The target is a DUF2190 family protein from Alphaproteobacteria.

Target sequence: MARNIVHMPGDVITVTAPADRTAGQGVLVGTLFGVAMHDATNGSPLDILVNGVVDIAKAAGVAVTAGARVFWVPASNAVNTTATSQMNAGVAIQAAAPGDATVRIKLGAVTPSGT

Starting binder sequence: SYNMFKRRIRRLLRLAQRKHREAKSKKKAKAYKFRANLLENLLMSVEEKGYVTEKHERFFEVMERLVNQ

Predicted complex (target, then binder):
Amino acid sequence: MARNIVHMPGDVITVTAPADRTAGQGVLVGTLFGVAMHDATNGSPLDILVNGVVDIAKAAGVAVTAGARVFWVPASNAVNTTATSQMNAGVAIQAAAPGDATVRIKLGAVTPSGT
Amino acid sequence: SYNMFKRRIRRLLRLAQRKHREAKSKKKAKAYKFRANLLENLLMSVEEKGYVTEKHERFFEVMERLVNQ
């Protein structure tokens, strides 16, 4: 039996869920940020997408321009445009209006090193 | 093959879109919308590359499991 055992480095990885997550939510593990591909309970295995393009929840009332950096805010389970060194989620590839629930982003940023 | 793989992606995308429309809860609806978005991105990646990679195949296998559950 032939098997495809090649990992997709930098695309999908399995982590231990750091909290209950549902598909589409951001997942922060130390300096690693990704998006849950499925539901998982705290402590269970969770596949996360760590690069590529996704729609992700956006903070209400925040306008985002195309090319803007966005940052994950765990308390609200959404991204905003207020920079923090620990929570960079990626870059918006399309504008989002203040009333939009989501924004389309390119994943692939990690939080800056140099703690 | 390249063309066959794109057809498989499109078929699974249509299934995810149908499950999104038919979902009985907000949670399921969000999950299938998210999965449909990922399948659109997979298709774009395959078309940009012009050929199917092992990463594309691995990602499709994960998506096939999630959408068909």

All structures and binding effects here are computed, not measured.

## Design 1: K55Y+R58M

With K55Y+R58M, predicted binding deteriorates relative to the running best, which is the starting binder. Two positive side chains on the binder's helix 3 become uncharged. Neither sequence docks in a reliable orientation, so contacts cannot explain the drop.

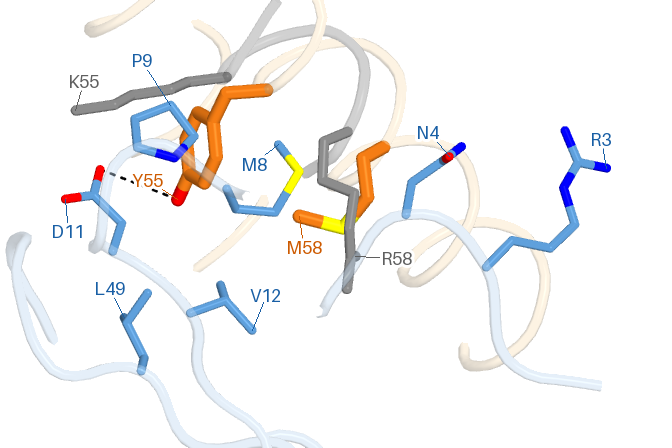
K55Y+R58M near target M8, P9, D11 and V12, with old side chains gray, new ones orange and target residues blue. Each close-up shows one of several predicted models, with close polar atoms joined by dashes; the text goes by what most predictions agree on, which may be fewer bonds.

## Design 2: N37L+M63E

Predicted affinity following N37L+M63E is about level with the running best. The binder gains a hydrophobic side chain on helix 2 and an acidic one on helix 3, but its placement stays uncertain. The starting sequence is retained.

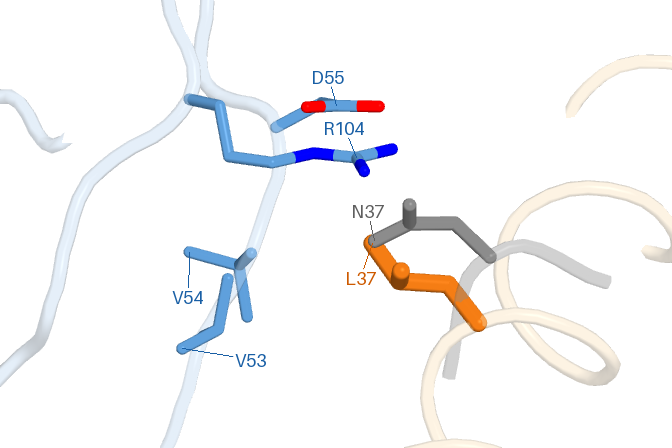
N37L near target V53, V54, D55 and R104.

## Design 3: K27R+S45E

The K27R+S45E variant is predicted to engage the target more strongly than the running best. The binder now settles into a defined position, with R27 on helix 2 resting against target T22. E45, on the same helix, lies near target D11, an ordinarily unfavorable pairing of negative charges. R27 looks the likelier contributor, but neither substitution is tested alone. Both are carried forward.

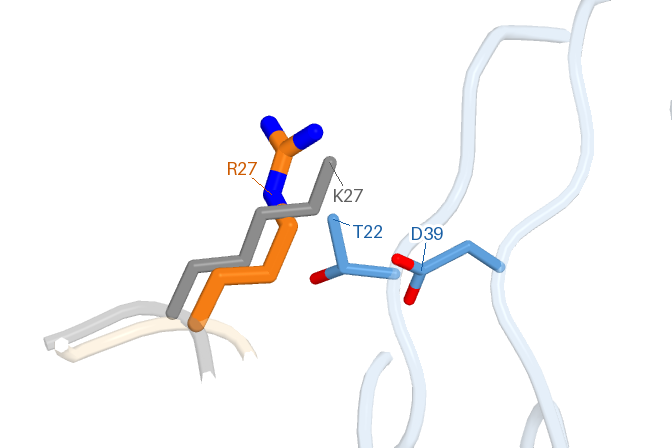
K27R near target T22 and D39.

## Design 4: V62Y

With V62Y, predicted binding improves greatly over the running best. On helix 3, valine reaches only target M37, whereas tyrosine spans M8, V12, M37 and D47 and hydrogen-bonds to D47. A broad ring with a polar tip plausibly suits this nonpolar patch bordered by an acid. Binder L38 also gains contact with target M37, while binder F59 loses it and binder L66 leaves target H38. Y62 is kept.

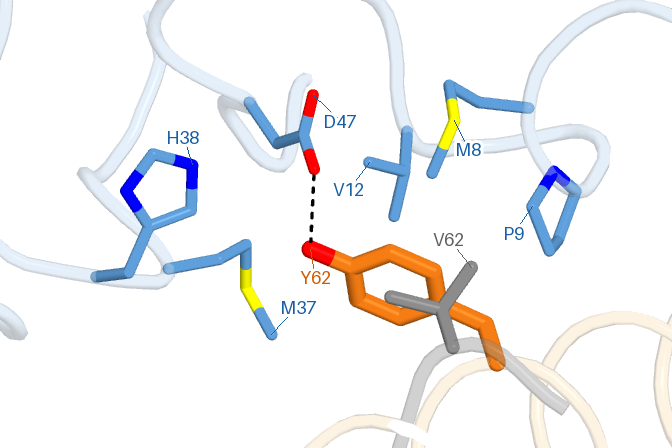
V62Y near target M8, V12, M37 and D47.

## Design 5: E54D+R65K

Computed affinity after E54D+R65K is roughly maintained. Both helix 3 substitutions preserve charge, and neither position holds a lasting contact with the target before or after, which fits the lack of effect. Design 4 remains the running best.

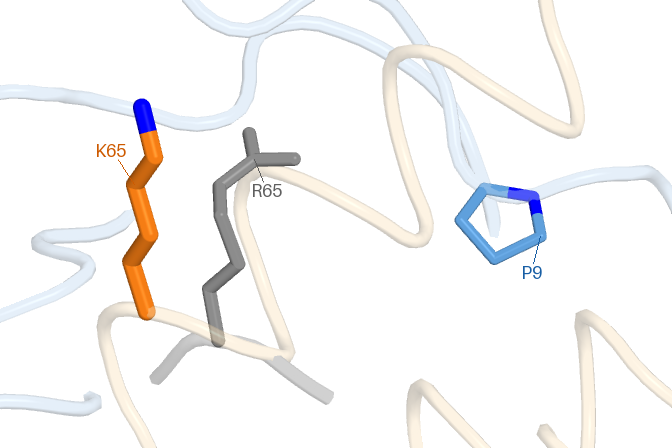
R65K near target P9.

## Design 6: F34Y+R58K

The F34Y+R58K variant is expected to bind less strongly than the running best. Binder F34, on helix 2, lies across target A23, G24, V35 and M37; tyrosine trades A23 for V54. On helix 3, lysine loses the contact R58 makes with target P9. Either change could be responsible, and neither is kept.

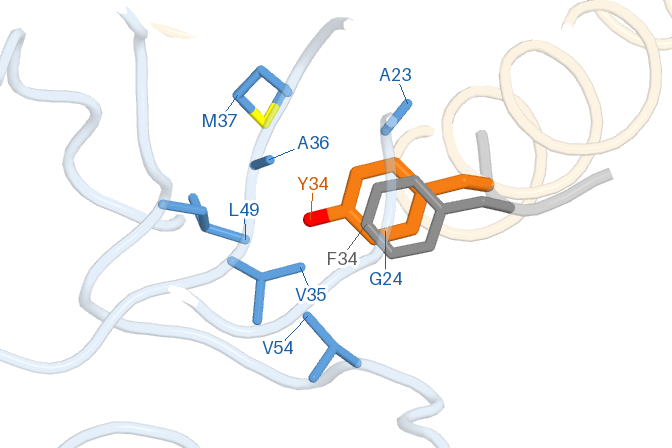
F34Y near target A23, G24, V35, M37 and V54.

## Design 7: A31K

A31K weakens predicted binding relative to the running best. On helix 2, alanine only grazes target A23. Lysine makes fuller contact, but binder R27 loses touch with target D39. The long, positive side chain may disturb the arginine one turn away, so A31 stays.

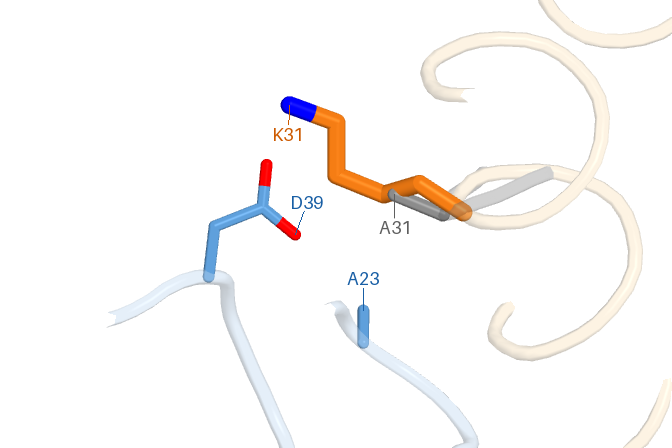
A31K near target A23 and D39.

## Design 8: R35Y+M44E

Predicted affinity following R35Y+M44E increases over the running best. On helix 2, Y35 preserves the arginine's hydrogen bond to the backbone of target M37 and adds contact with A23. E44 gives up methionine's faint contact with target R104. The gain comes despite losing binder R27's contact with target D39 and binder N37's hydrogen bond to target D55. The added ring is a plausible cause, though it is not isolated. Both substitutions are carried forward.

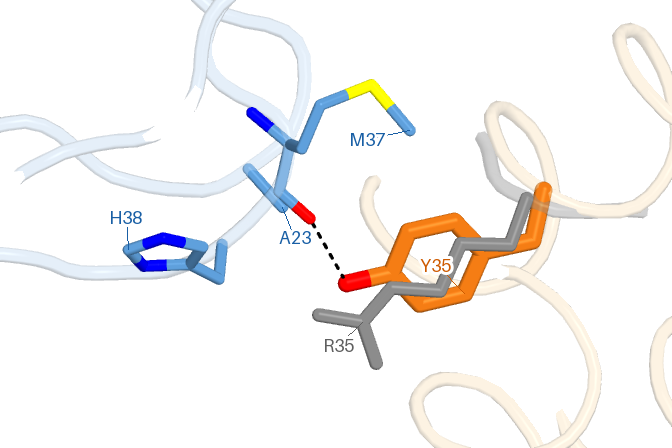
R35Y near target A23, M37 and H38.

## Design 9: N37H+L66F

The N37H+L66F variant is predicted to engage the target less strongly than the running best, now design 8. Binder N37 skims target V53, V54, D55 and R104, and histidine sits more firmly against all but D55. Binder F66 adds target H38 to leucine's contact with M37, and binder Y35 also settles against M37. These fuller contacts do not explain the decline. The pair is dropped.

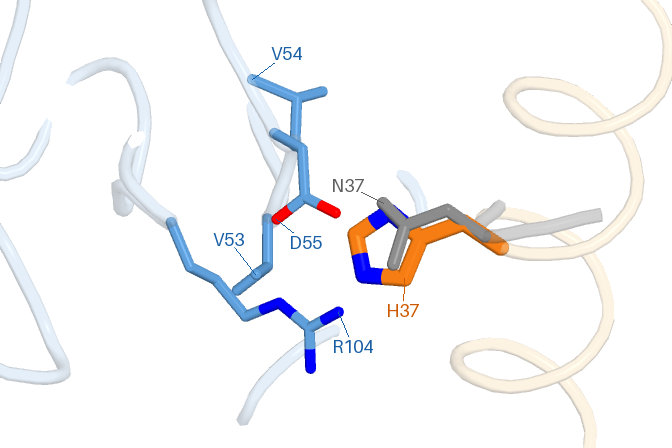
N37H near target V53, V54, D55 and R104.

## Design 10: F34Q+R58Q

With F34Q+R58Q, modelled binding deteriorates sharply from the running best. Binder Q34 hydrogen-bonds to the backbone of target G24 and A36, but gives up the ring's coverage of A23, G24, V35, M37 and V54. Binder Q58 loses a marginal contact with target P9. The binder shifts, its Y35 leaving target A23 and its N37 bonding to target D55. Lost nonpolar packing is the likely cost, although the substitutions are not separated. Neither is kept.

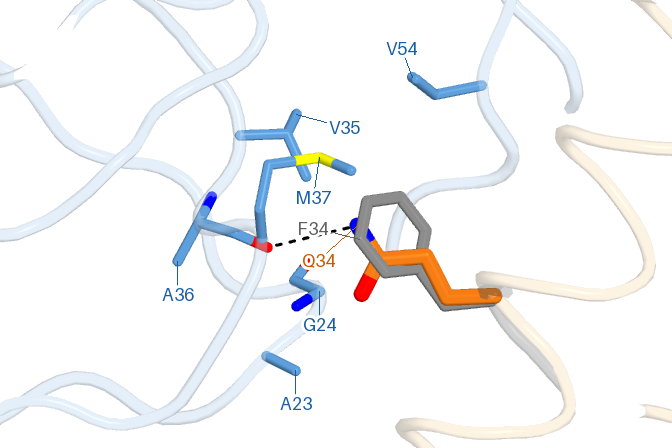
F34Q near target A23, G24, V35, A36 and M37.

## Design 11: L38M

Predicted affinity decreases with L38M, taking the running best as reference. On helix 2, leucine sits against target M37 and L49. Methionine keeps L49 but trades M37 for V54, which binder F34 no longer touches. Both side chains are hydrophobic, so leucine's branched shape probably matters. L38 stays.

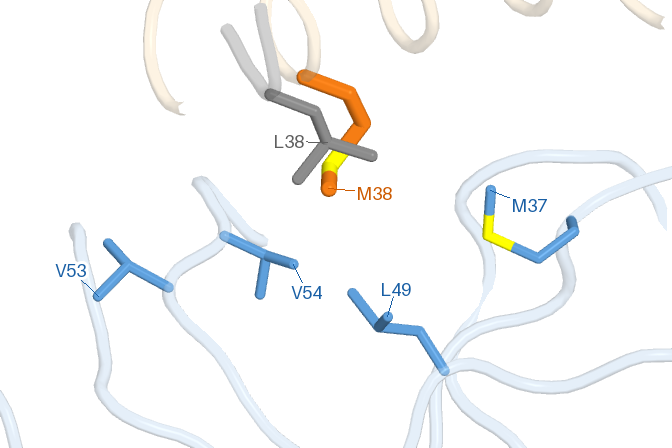
L38M near target M37, L49 and V54.

## Design 12: F34Y+F59Q

The F34Y+F59Q variant is expected to bind far less strongly than the running best. Binder Y34 adds hydrogen bonds to the backbone of target V35 and A36 but loses V54. On helix 3, F59 covers target P9 and V12; glutamine keeps P9, loses V12 and hydrogen-bonds to D11. Binder N37 also bonds to target D55. The new bonds apparently fail to repay the lost nonpolar contact, perhaps because polar groups must shed water to form them. The pair is discarded.

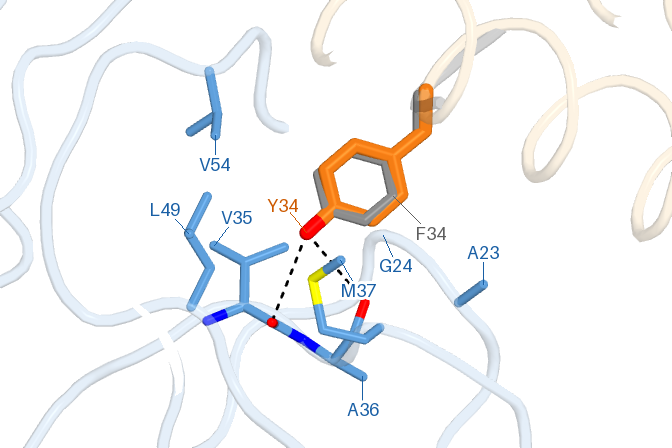
F34Y near target V35, A36, M37 and V54.

## Design 13: L38R+F59Y

With L38R+F59Y, predicted binding falls below the running best. Binder R38 keeps target L49 and bonds to the V53 backbone, but loses M37. Binder Y59 moves from target P9 and V12 to M8. Elsewhere, binder K55 gains target H7 and binder F34 loses target V54. A charge probably suits leucine's hydrophobic site poorly, though Y59 may contribute. Neither is kept.

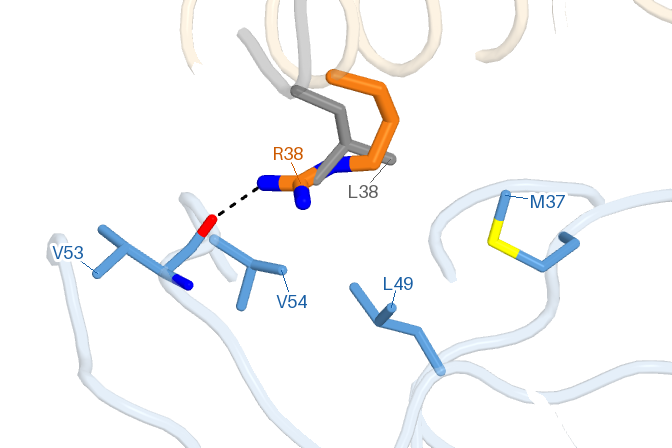
L38R near target M37, L49 and V53.

## Design 14: F34W

Computed affinity following F34W falls far below that of the running best. Tryptophan retains target G24, V35 and V54 and reaches L49, but loses A23 and M37. Neighboring binder Y35 also leaves A23. Together with the tyrosine and glutamine designs, this suggests a site matched to phenylalanine in both size and nonpolar character. F34 stays.

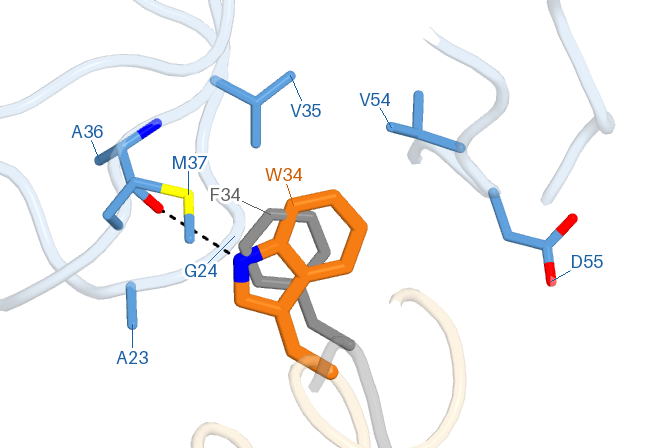
F34W near target A23, G24, V35, M37 and V54.

## Design 15: N37S+F59Y

The N37S+F59Y variant is predicted to bind about as strongly as the running best. Binder S37 retains only a faint contact with target D55. Binder Y59 brushes target P9, G10, V12 and L49 in place of phenylalanine's firmer hold on P9 and V12, and binder F34 loses target V54. Tyrosine thus seems tolerable at 59, which points toward R38 as the liability in design 13. Design 8 remains the running best.

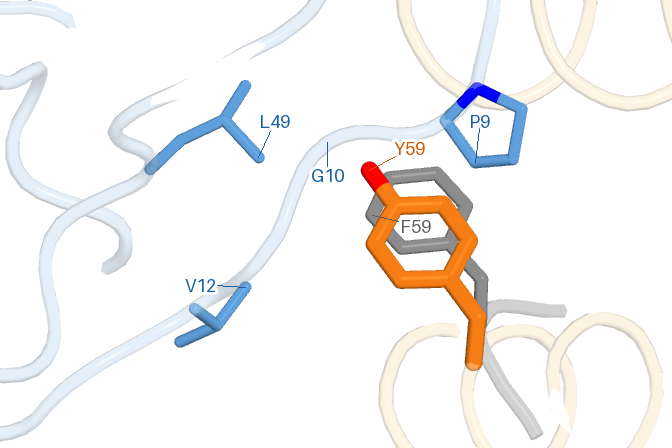
F59Y near target P9, G10, V12 and L49.

## Design 16: L66P

L66P lowers predicted binding relative to the running best. Leucine, near the end of helix 3, touches target M37, while proline makes no lasting contact and may also distort the helix. Binder R27 gains contact with target D39, apparently too little to compensate. L66 stays.

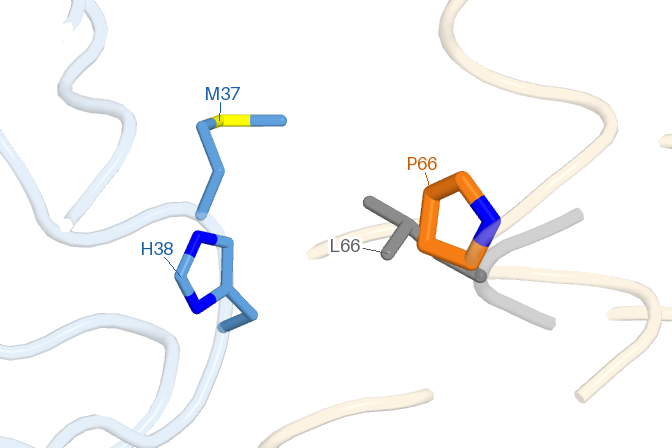
L66P near target M37 and H38.

## Design 17: A31M+K55W

Modelled affinity after A31M+K55W decreases against the running best. Binder M31 presses more closely on target A23, while binder Y35 loses that contact. Binder K55 touches target P9 and forms a salt bridge with D11; tryptophan contacts both and hydrogen-bonds to D11, but cannot pair charges. Crowding at 31, the lost salt bridge or both could explain the decline. Neither substitution is kept.

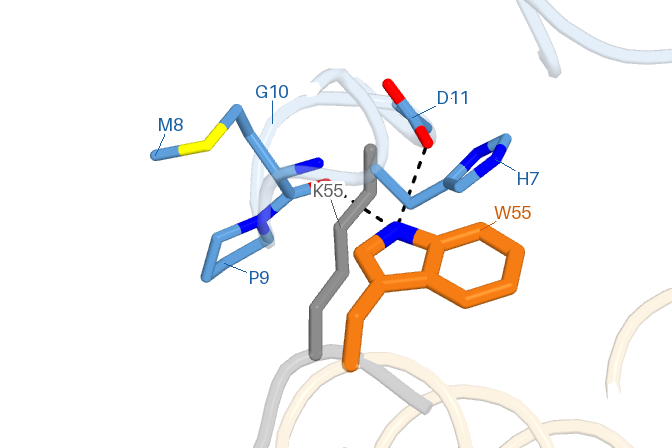
K55W near target P9 and D11.

## Design 18: L38G+L66Y

The L38G+L66Y variant is predicted to engage the target much less strongly than the running best. Glycine removes binder L38's contacts with target M37 and L49. Binder Y66 keeps M37, adds H38 and hydrogen-bonds to D47, while binder Y62 loses both M37 and its own bond to D47. The binder shifts: its Y35 leaves target A23, and its R27, N41 and F59 gain target D39, V53 and L49, respectively. An emptied hydrophobic site and competition between the tyrosines are both plausible causes. The pair is dropped.

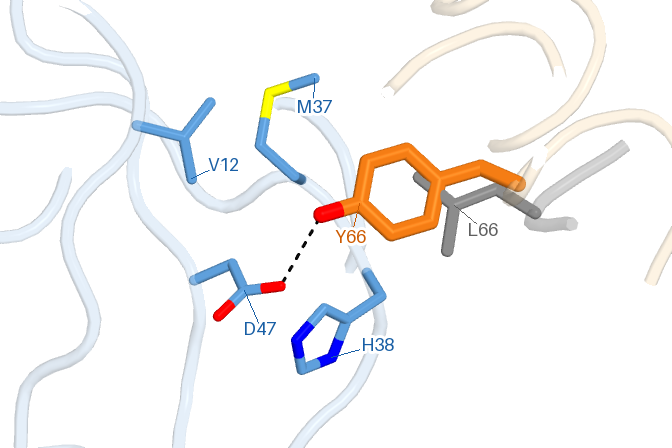
L66Y near target M37, H38 and D47.

## Final design and target preferences

The best overall is design 8, which carries K27R+R35Y+M44E+S45E+V62Y. It is predicted to bind far better than the start, with a confidently modelled interface.

Final binder sequence: SYNMFKRRIRRLLRLAQRKHREAKSKRKAKAYKFYANLLENLLEEVEEKGYVTEKHERFFEYMERLVNQ

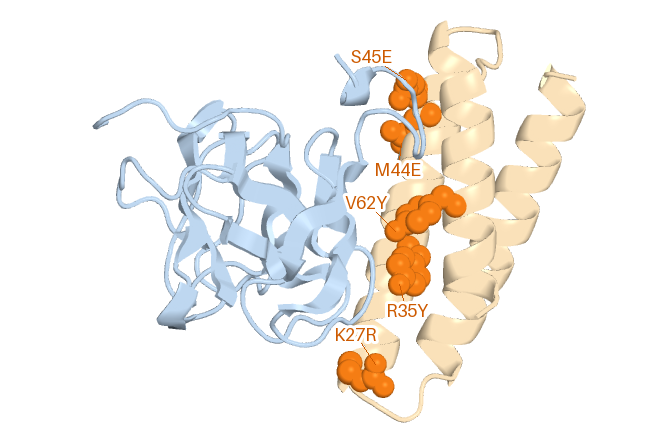
The final complex, with the target pale blue, the binder pale orange and side chains that differ from the start as orange spheres.

The predictions favor a closely fitted hydrophobic core around target M37, supplied by helices 2 and 3. Binder position 34 prefers phenylalanine, covering target A23, G24, V35, M37 and V54. Position 38 prefers leucine, against M37 and L49. Tyrosine at 62 gives the clearest single gain, spanning target M8, M37 and D47 and hydrogen-bonding to D47. Leucine at 66 adds contact with M37, and a ring at 59, phenylalanine or probably tyrosine, covers target P9 and V12.

Around this core, the favored design places polar groups beside specific partners. Binder R27 and K55 form salt bridges with target D39 and D11, respectively, and binder Y35 and N41 hydrogen-bond to the backbone of target M37 and V53. The support for these is less direct, since none is varied alone.

The predictions argue against a larger or more polar side chain at binder position 34, replacing L38, a long side chain at 31, and proline at 66. Designs with a ring at 66 also fare worse, though always alongside another substitution. Extra contacts or hydrogen bonds are not expected to help when they come at the expense of the core's nonpolar fit.